# A nanobody on the strands of a DUF3060 protein

The starting design was a 120-residue nanobody (VHH), modelled against the strands and neighbouring loops of a DUF3060 domain-containing protein from Tahibacter sp.

Target sequence: MPARAGTLTDPATGATCTDRQDVLITRDDFRLVLDGVCGKVTIRASKGSLNVDEVTSIQVVGSGVTVLNQKVGTLTVEGSNNMLNMTEVGEAIVAGDNNTLLGDAYGRVHFRGKNNTVNSSNKPETVDEGSGNRVM

Starting nanobody: QVQLQESGGGLVQAGGSLRLSCAASGSISRLLVMDWDRQAPGKQRELVATIASYGITYYADSVKGRFTISRDNAKNTVYLQMNSLKPEDTAVYYCNADVLLPDGHAEDYWGQGTQVTVSS

Folding the sequences together gives this model.
């Protein structure tokens, strides 16, 4: 099946999501601020930063990425050495290694990787299938 | 090898109701984000409803108040309850899921679609 119509691929910074448009980021060293409410955001690129307010989901495949986000339903981190500066996260699945997840509220955290840290203001439900992971 | 299978489509009079189901099978750790899209004849496919973890939901404006998305995680199934159907709801409805695989990666899958026809 083709991508949903209106997917923003490697948009310019300051682009606006409308009607929960999906976003695909493929260029390394990106620096993006997106406005509006986005759908599924997929980061295949590495070594960049994304600021996005409300989204349905964020998938970080790349490494060395920084994300600032106010609200997300599902956060999946498959890469390594990422910094996730979140606020409200429904669920986080961390399959990669050496990731740092900050935020006010995580509903659930599921670790599958190694040496990840979640530092949240609340105490999330946690499933740890990895090693060396911490919830602080 | 993950498969999504929609069911519950059919022909219904305007004002009627249908309930669509989408069941996922295969090697699955869990379903993450699940969507219903639709495509009417001659139109592009559009997002109808989304359900994310912890019951967070979103609806297109055209269906708000009439459609309800829900999920049963034990059955790996997502539902779309469609009430007060209108002829303009006629379309093929597709389910889409981001699936967490046993190896820890998430992948996107689509069903084959189910036809909904609303007669006036």
């Amino acid at each position: 099946m083709p991508a949903r119509a209106g997917t923003l691929t490697d948009p310019a910074t300051g682009a606006t999501c409308t009607d929960r448009q999906d976003v695909l980021i493929t260029r390394d060293d990106f620096r993006l601020v997106l406005d509006g409410v986005c759908g599924k955001v997929t980061i295949r690129a590495s070594k960049g930063s994304l600021n996005v307010d409300e989204v349905t989901s964020i998938q970080v495949v790349g490494s060395g990425v920084t994300v600032l986000n106010q609200k997300v339903g599902t956060l999946t981190v498959e890469g390594s050495n990422n910094m996730l500066n979140m606020t409200e996260v429904g669920e986080a699945i961390v399959a990669g290694d050496n990731n740092t997840l900050l935020g006010d509220a995580y509903g659930r955290v599921h670790f599958r990787g190694k040496n990840n840290t979640v530092n949240s203001s609340n105490k999330p439900e946690t499933v740890d299938e990895g090693s060396g992971n911490r919830v602080m | 090898q993950v498969q999504l299978q929609e069911s519950g489509g059919g022909l219904v009079q305007a004002g009627g109701s249908l309930r669509l189901s989408c069941a996922a099978s295969g090697s699955i750790s869990r379903l993450l984000v699940m969507d219903w899209d639709r495509q009417a004849p001659g139109k592009q496919r559009e997002l109808v409803a989304t359900i994310a973890s912890y019951g967070i939901t979103y609806y297109a404006d055209s269906v708000k108040g009439r459609f309800t998305i829900s999920r049963d995680n034990a059955k790996n199934t997502v539902y779309l309850q469609m009430n007060s159907l209108k002829p303009e709801d006629t379309a093929v409805y597709y389910c889409n899921a981001d699936v967490l695989l046993p190896d820890g990666h998430a992948e996107d899958y689509w069903g084959q679609g189910t036809q909904v026809t609303v007669s006036s």

All structures and effects described here are computed predictions, with no experimental test behind them. Residues are numbered sequentially along each chain, not by an antibody scheme.

The nanobody used its framework and all three complementarity-determining regions (CDRs). Its acidic Asp35, Asp37, Asp98 and Asp108 formed a network of salt bridges with target Arg4 and Lys40. CDR1 and CDR2 gathered around target Thr74, Glu91 and Ile93, while the CDR3 backbone hydrogen-bonded to target Gln59 and Glu78. Each variant was made from the best design so far, called the current lead.

## 1. Isoleucine 56 to tyrosine

In the binder's CDR2, Ile56 only grazed target Gly73. Tyrosine left predicted affinity about the same and was not kept.

The ring lay against target Thr56, Lys71 and Gly73, with hydrogen bonds to target Arg20, Glu54 and the Val55 backbone. Binder Arg45 lost its hydrogen bond to the backbone of target Pro2. The new bonds may only have repaid the cost of taking polar groups out of water.

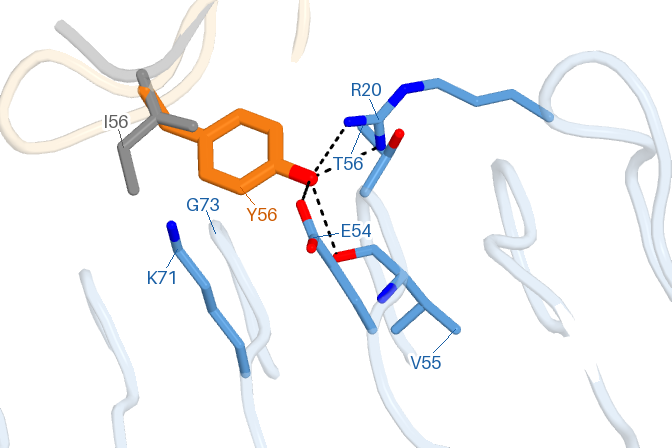
Isoleucine 56 to tyrosine, with the old side chain gray, the new one orange and target residues, including Arg20, Glu54 and Thr56, blue. Throughout, dashed lines are the polar contacts of just the one model drawn; the description keeps to bonds found in a majority of the models.

## 2. Serine 53 to glutamine and isoleucine 56 to leucine

Ser53, also in CDR2, hydrogen-bonded to target Thr74 and Glu91, while binder Ile56 lay at the edge of target Gly73. The double variant was predicted to bind far worse.

It could not be placed reliably on the target. Glutamine may have been too long for the space that serine occupied, but the two substitutions were not separated.

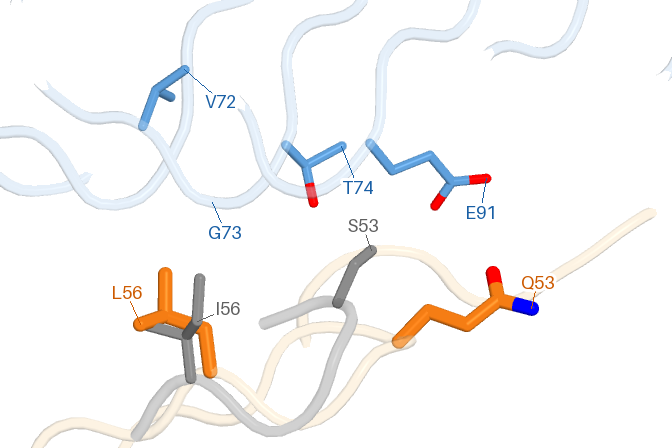
Serine 53 to glutamine and isoleucine 56 to leucine, near target Gly73, Thr74 and Glu91.

## 3. Leucine 32 to isoleucine

Leu32 in CDR1 rested on target Thr74 and Ile93. With its isomer in place, predicted affinity was lower.

Isoleucine touched the same partners. Elsewhere, binder Ile56 settled against target Gly73 and binder His105 lost its packing with target Glu78. These shifts gave no clear explanation, though the site may have preferred leucine's shape, which branches farther from the backbone.

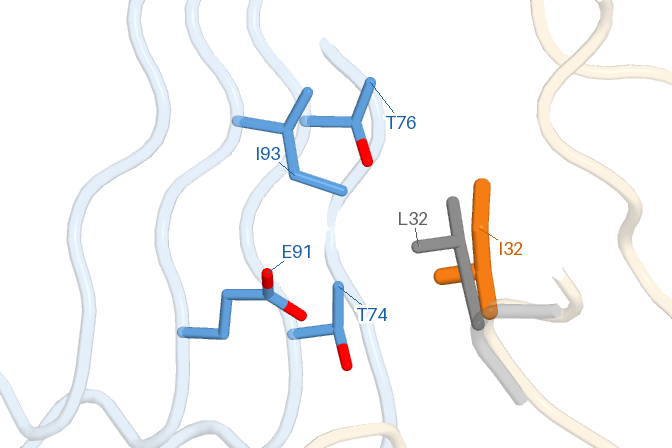
Leucine 32 to isoleucine, beside target Thr74 and Ile93.

## 4. Tyrosine 58 to glutamine

Tyr58 in CDR2 lay against target Arg20. Glutamine was predicted to weaken binding greatly.

No dependable model of the complex emerged. An aromatic ring offers arginine a broad face for packing and cation–π attraction, which a flexible amide probably could not replace.

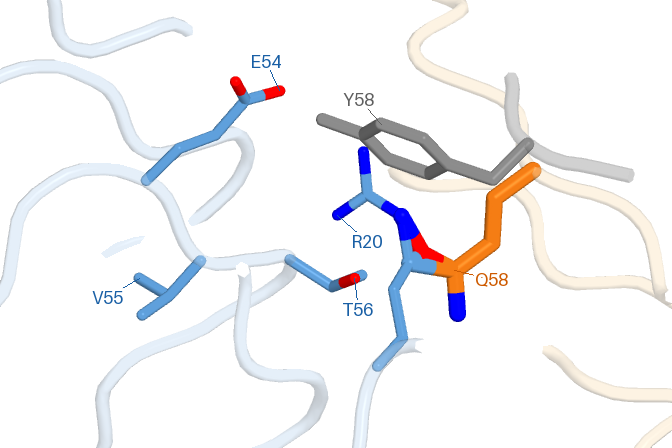
Tyrosine 58 to glutamine, near target Arg20, Glu54 and Thr56.

## 5. Valine 33 to threonine and alanine 106 to glutamate

Val33 in CDR1 packed against target Lys40, and Ala106 in CDR3 bonded through its backbone to target Gln59 and Glu78. This variant was predicted to bind better and became the current lead.

Binder Glu106 kept those backbone bonds, lay along target Gln59 and added a hydrogen bond to target Thr76, despite the like charge of nearby target Glu78. Binder Thr33 only brushed target Thr56, Ser57 and Thr74. Both substitutions put polar groups against a polar surface, which may have helped, but neither could be credited alone.

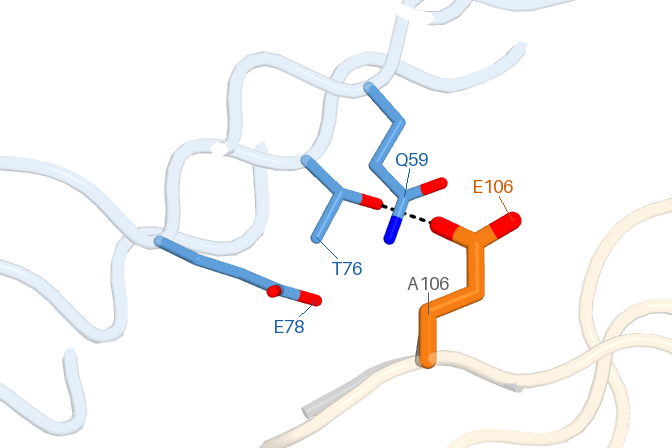
Alanine 106 to glutamate, with target Gln59, Thr76 and Glu78.

## 6. Serine 53 to threonine

In the current lead, Ser53 still bridged target Thr74 and Glu91. Threonine made no clear difference to predicted affinity, so serine stayed.

Binder Thr53 preserved both hydrogen bonds and added one from its backbone to target Thr74. Keeping a hydroxyl on a short side chain probably made the exchange tolerable.

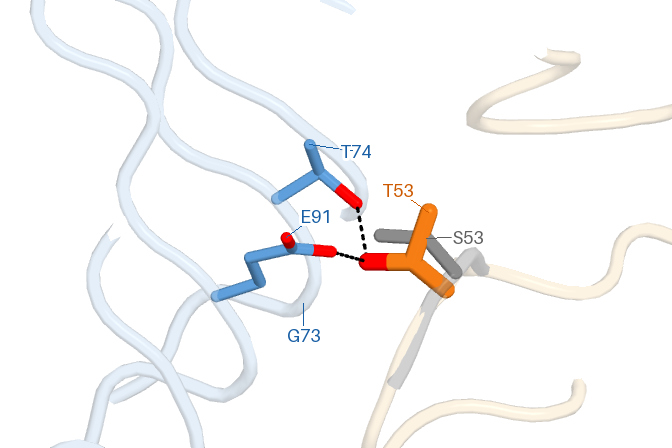
Serine 53 to threonine, beside target Gly73, Thr74 and Glu91.

## 7. Histidine 105 to lysine

His105 in CDR3 formed a hydrogen bond with target Glu78. The lysine variant was predicted to bind about as well and was not carried forward.

Lysine leaned against that glutamate without forming a salt bridge. Merely bringing an opposite charge close apparently offered no advantage over the histidine's bond.

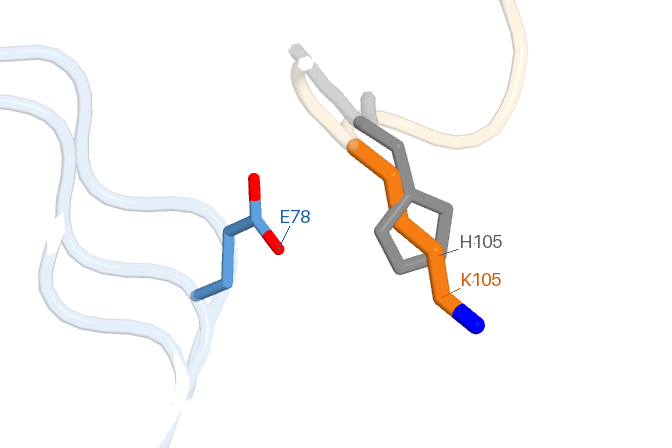
Histidine 105 to lysine, next to target Glu78.

## 8. Serine 53 to lysine and tyrosine 54 to threonine

Binder Ser53 bonded to target Thr74 and Glu91, and its neighbour Tyr54 covered target Gly90, Glu91, Gly107 and Arg108. With both replaced, predicted affinity was far lower.

The binder's placement was too uncertain to assign contacts. Lysine may have crowded the serine's site, threonine may have been too short to replace the ring, or both.

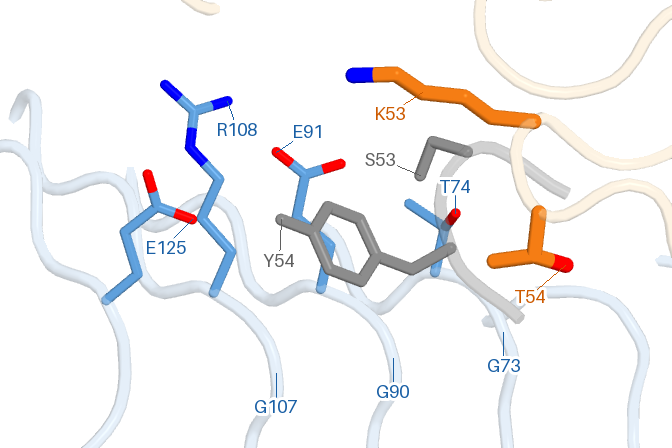
Serine 53 to lysine and tyrosine 54 to threonine, near target Thr74, Gly90, Glu91 and Arg108.

## 9. Tyrosine 54 to methionine

Binder Tyr54, lying over target Gly90, Glu91, Gly107 and Arg108, was next changed alone. Methionine was predicted to strengthen binding and entered the current lead.

Binder Met54 packed against the same residues except target Gly107, so an aromatic ring was not required. A flexible, nonpolar chain may have fitted more easily over the glycine and the hydrocarbon portions of the two charged side chains.

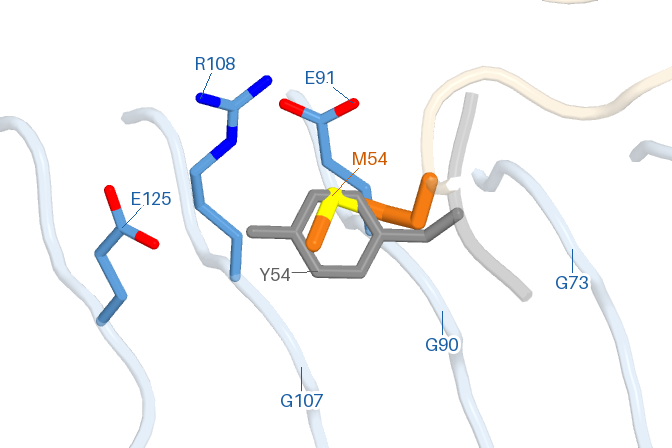
Tyrosine 54 to methionine, with target Gly90, Glu91, Gly107 and Arg108.

## 10. Serine 29 to arginine

Ser29 in CDR1 now made only glancing contact with target Arg112. The arginine variant was predicted to bind worse.

Binder Arg29 formed a salt bridge with target Glu129 but also approached the positive charge of target Arg112. Binder Ala52 gained packing with target Gly73, while binder Arg45 lost it with target Pro2. Repulsion and the cost of ordering a long side chain may have outweighed the new bridge.

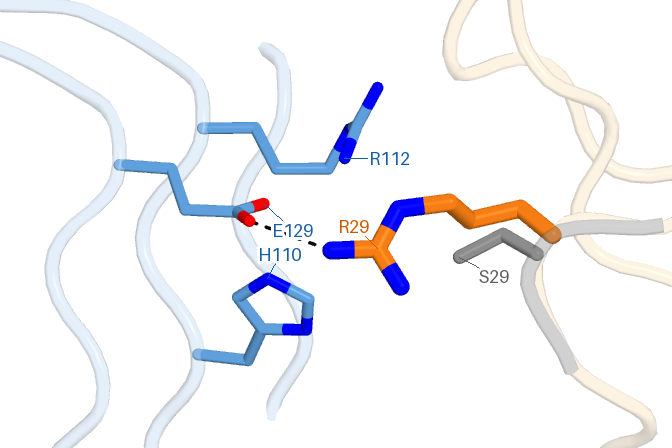
Serine 29 to arginine, near target His110, Arg112 and Glu129.

## 11. Leucine 32 to phenylalanine

Binder Leu32 sat on the patch formed by target Thr74 and Ile93. Predicted affinity was much lower with phenylalanine.

No reliable bound arrangement was found. Together with the isoleucine result, this suggested that the patch selected for shape as well as hydrophobicity, and that a rigid ring was too bulky.

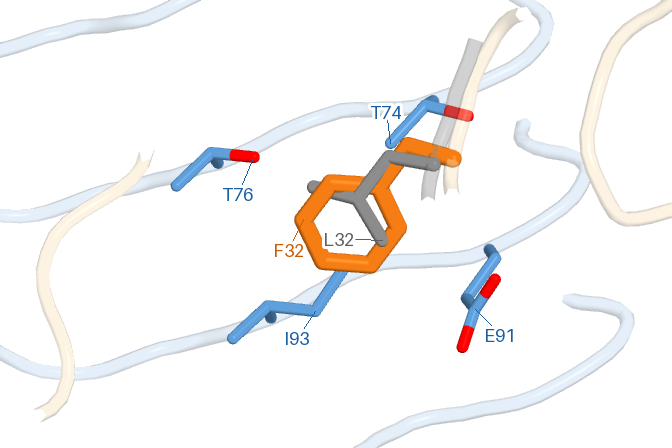
Leucine 32 to phenylalanine, with target Thr74, Thr76, Glu91 and Ile93.

## 12. Serine 53 to arginine

This substitution removed the binder hydroxyl that linked target Thr74 and Glu91. It was predicted to weaken binding.

Binder Arg53 packed against target Gly73 and formed a salt bridge with target Glu91, but the bond to target Thr74 was gone. Binder Met54 also lost its packing with target Glu91 and Arg108. New links from binder Ser29 to target Arg112 and binder Glu106 to target Lys40 did not compensate. The long side chain probably disturbed the fit of CDR2.

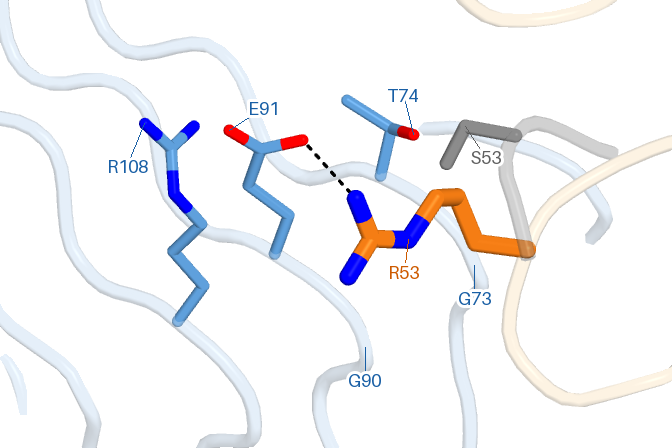
Serine 53 to arginine, with the old binder laid onto the new pose, near target Gly73, Thr74, Glu91 and Arg108.

## 13. Serine 53 to asparagine

Binder Ser53, the partner of target Thr74 and Glu91, was here exchanged for a small amide. The variant was predicted to bind worse.

Asparagine bonded to both partners, yet binder Met54 again came away from target Arg108. Even a modestly longer side chain seemed to satisfy these bonds at its neighbour's expense.

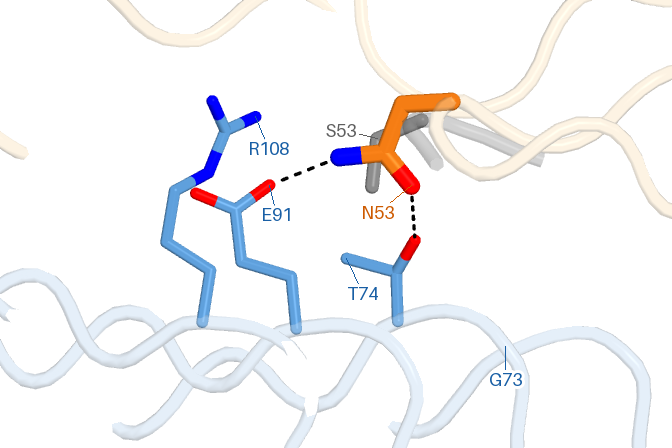
Serine 53 to asparagine, beside target Thr74, Glu91 and Arg108.

## 14. Threonine 33 to isoleucine

Binder Thr33 lightly touched target Lys40, Thr56, Ser57 and Thr74. Isoleucine was predicted to weaken binding sharply.

Its own contacts remained slight, but CDR3 lost the hydrogen bonds from His105 to target Glu78 and from the Glu106 backbone to target Gln59. Binder Tyr58 gained packing with target Thr56, binder Arg45 left target Pro2, and binder Asp61 neared the like charge of target Asp19. Such scattered changes suggested that a residue larger than valine or threonine shifted the whole nanobody.

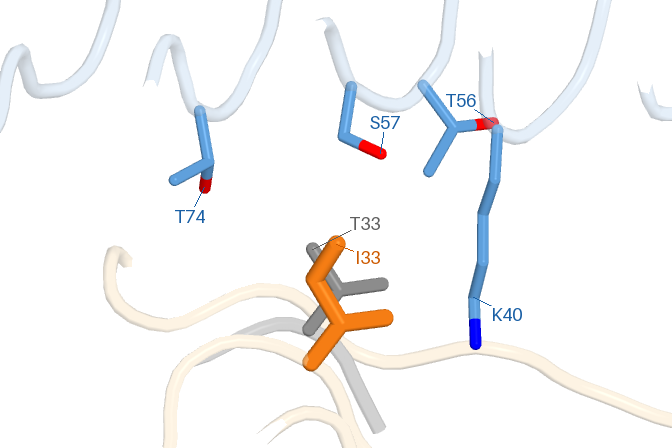
Threonine 33 to isoleucine, facing target Lys40, Thr56, Ser57 and Thr74.

## 15. Serine 53 to threonine

Binder Ser53 still bonded to target Thr74 and Glu91, but its neighbour was now methionine, where variant 6 had tyrosine. This time predicted affinity was higher with threonine, and the variant became the current lead.

Binder Thr53 made the same bonds as in variant 6 and also packed against target Thr74. Binder Thr50 and Ala52 settled onto target Thr56 and Gly73, respectively. Methionine may have let the added methyl group seat better, although variation between predictions could also have contributed.

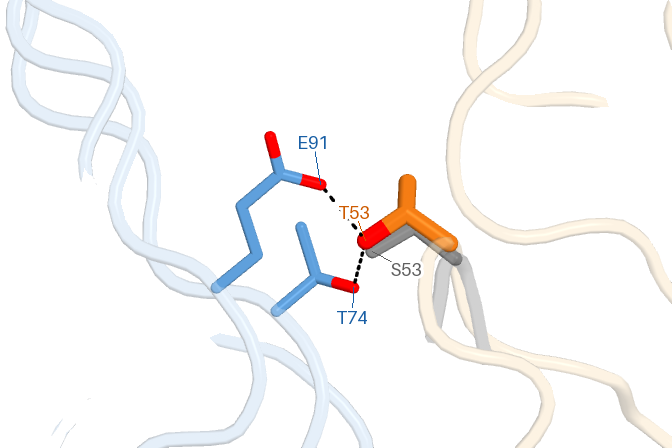
Serine 53 to threonine, with target Thr74 and Glu91.

## 16. Threonine 53 to arginine and glycine 104 to serine

Binder Thr53 hydrogen-bonded to target Thr74 and Glu91, while Gly104 in CDR3 skimmed target Glu78, Ala95 and Arg112. The resulting variant was predicted to bind far worse.

Its position on the target was unresolved. Arginine at binder position 53 had already been unfavorable alone, making it a likely contributor, but the effect of replacing glycine remained unknown.

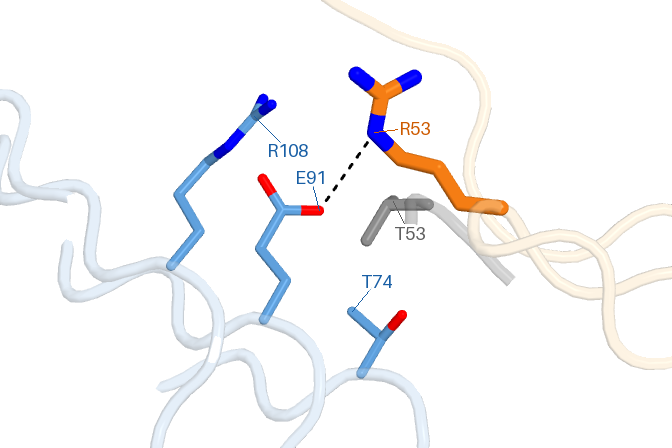
Threonine 53 to arginine, near target Thr74, Glu91 and Arg108.

## 17. Tyrosine 58 to tryptophan

Binder Tyr58 now rested against target Arg20 and Thr56. Predicted affinity was essentially unchanged with tryptophan, and tyrosine was retained.

The larger ring kept the packing with target Arg20, though not with target Thr56. Set beside the glutamine variant, this suggested that an aromatic face against the arginine was what mattered.

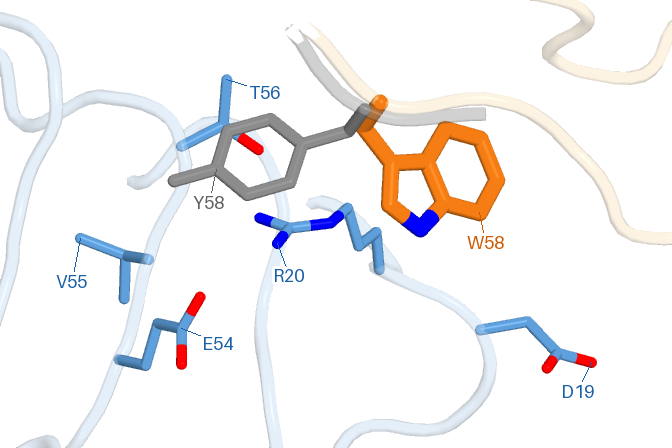
Tyrosine 58 to tryptophan, near target Asp19, Arg20 and Thr56.

## 18. Alanine 52 to aspartate

Ala52 in CDR2 sat against target Gly73. Aspartate was predicted to strengthen binding and was kept.

Binder Asp52 made only faint contact with target Gly73 and Thr74. Binder Thr50 lost its packing with target Thr56, and binder Thr53 its backbone bond to target Thr74. The contacts did not explain the gain; an effect on the loop's own conformation was one possibility.

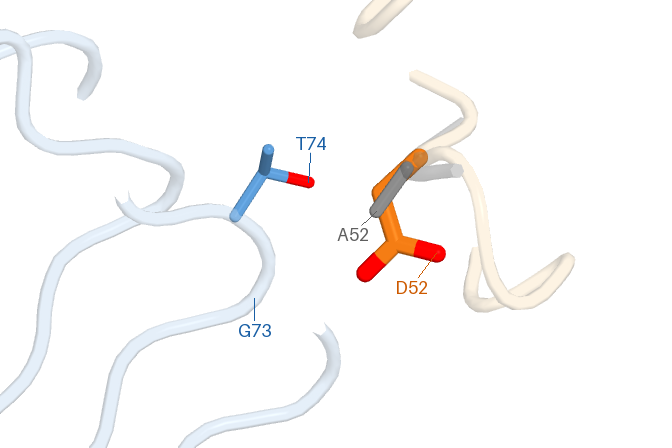
Alanine 52 to aspartate, beside target Gly73 and Thr74.

## The final design and the target's preferences

Variant 18 was the best design overall and was predicted to bind far better than the start. It carried valine 33 to threonine, alanine 52 to aspartate, serine 53 to threonine, tyrosine 54 to methionine and alanine 106 to glutamate, and its interface was modelled with confidence.

Final nanobody: QVQLQESGGGLVQAGGSLRLSCAASGSISRLLTMDWDRQAPGKQRELVATIDTMGITYYADSVKGRFTISRDNAKNTVYLQMNSLKPEDTAVYYCNADVLLPDGHEEDYWGQGTQVTVSS

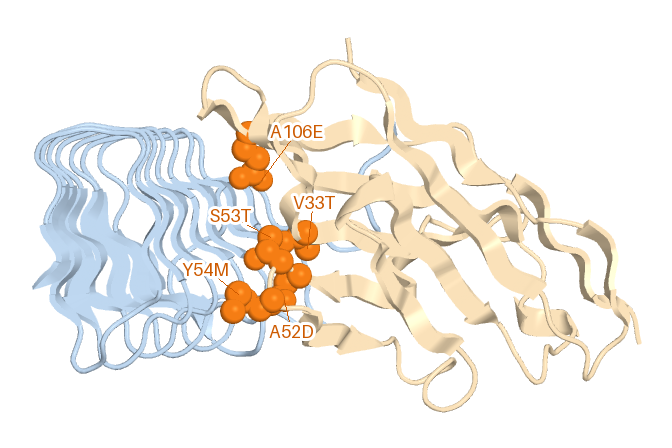
The whole final complex, with the target pale blue, the binder pale orange and the side chains that differ from the start as orange spheres.

Around target Thr74, Glu91 and Ile93, the predictions favored a close fit of shape. They preferred leucine at binder position 32, a short hydroxyl-bearing side chain at 53, and methionine over tyrosine at 54. In that setting, threonine at 53 and aspartate at 52 were favored, the latter for unclear reasons. Binder position 58 called for an aromatic ring against target Arg20.

Charge pairing and hydrogen bonds carried much of the remaining modelled interface, although most of these positions were never varied. Binder Asp35 and Asp37 paired with target Arg4, binder Asp98 and Glu106 with target Lys40, and binder Arg30 with target Glu91. CDR3 hydrogen-bonded to target Gln59, Thr76, Glu78 and Arg112, while the framework's Arg45, Tyr94 and Trp110 packed around target Met1. Glutamate at binder position 106 was favored jointly with a small threonine at 33.

On the binder, the predictions disfavored isoleucine or phenylalanine at 32, the extra bulk of isoleucine at 33, longer side chains at 53, loss of the ring at 58, and arginine at 29 beside target Arg112. They favored side chains sized to the existing fit over larger ones that reached a new salt bridge while disturbing their surroundings.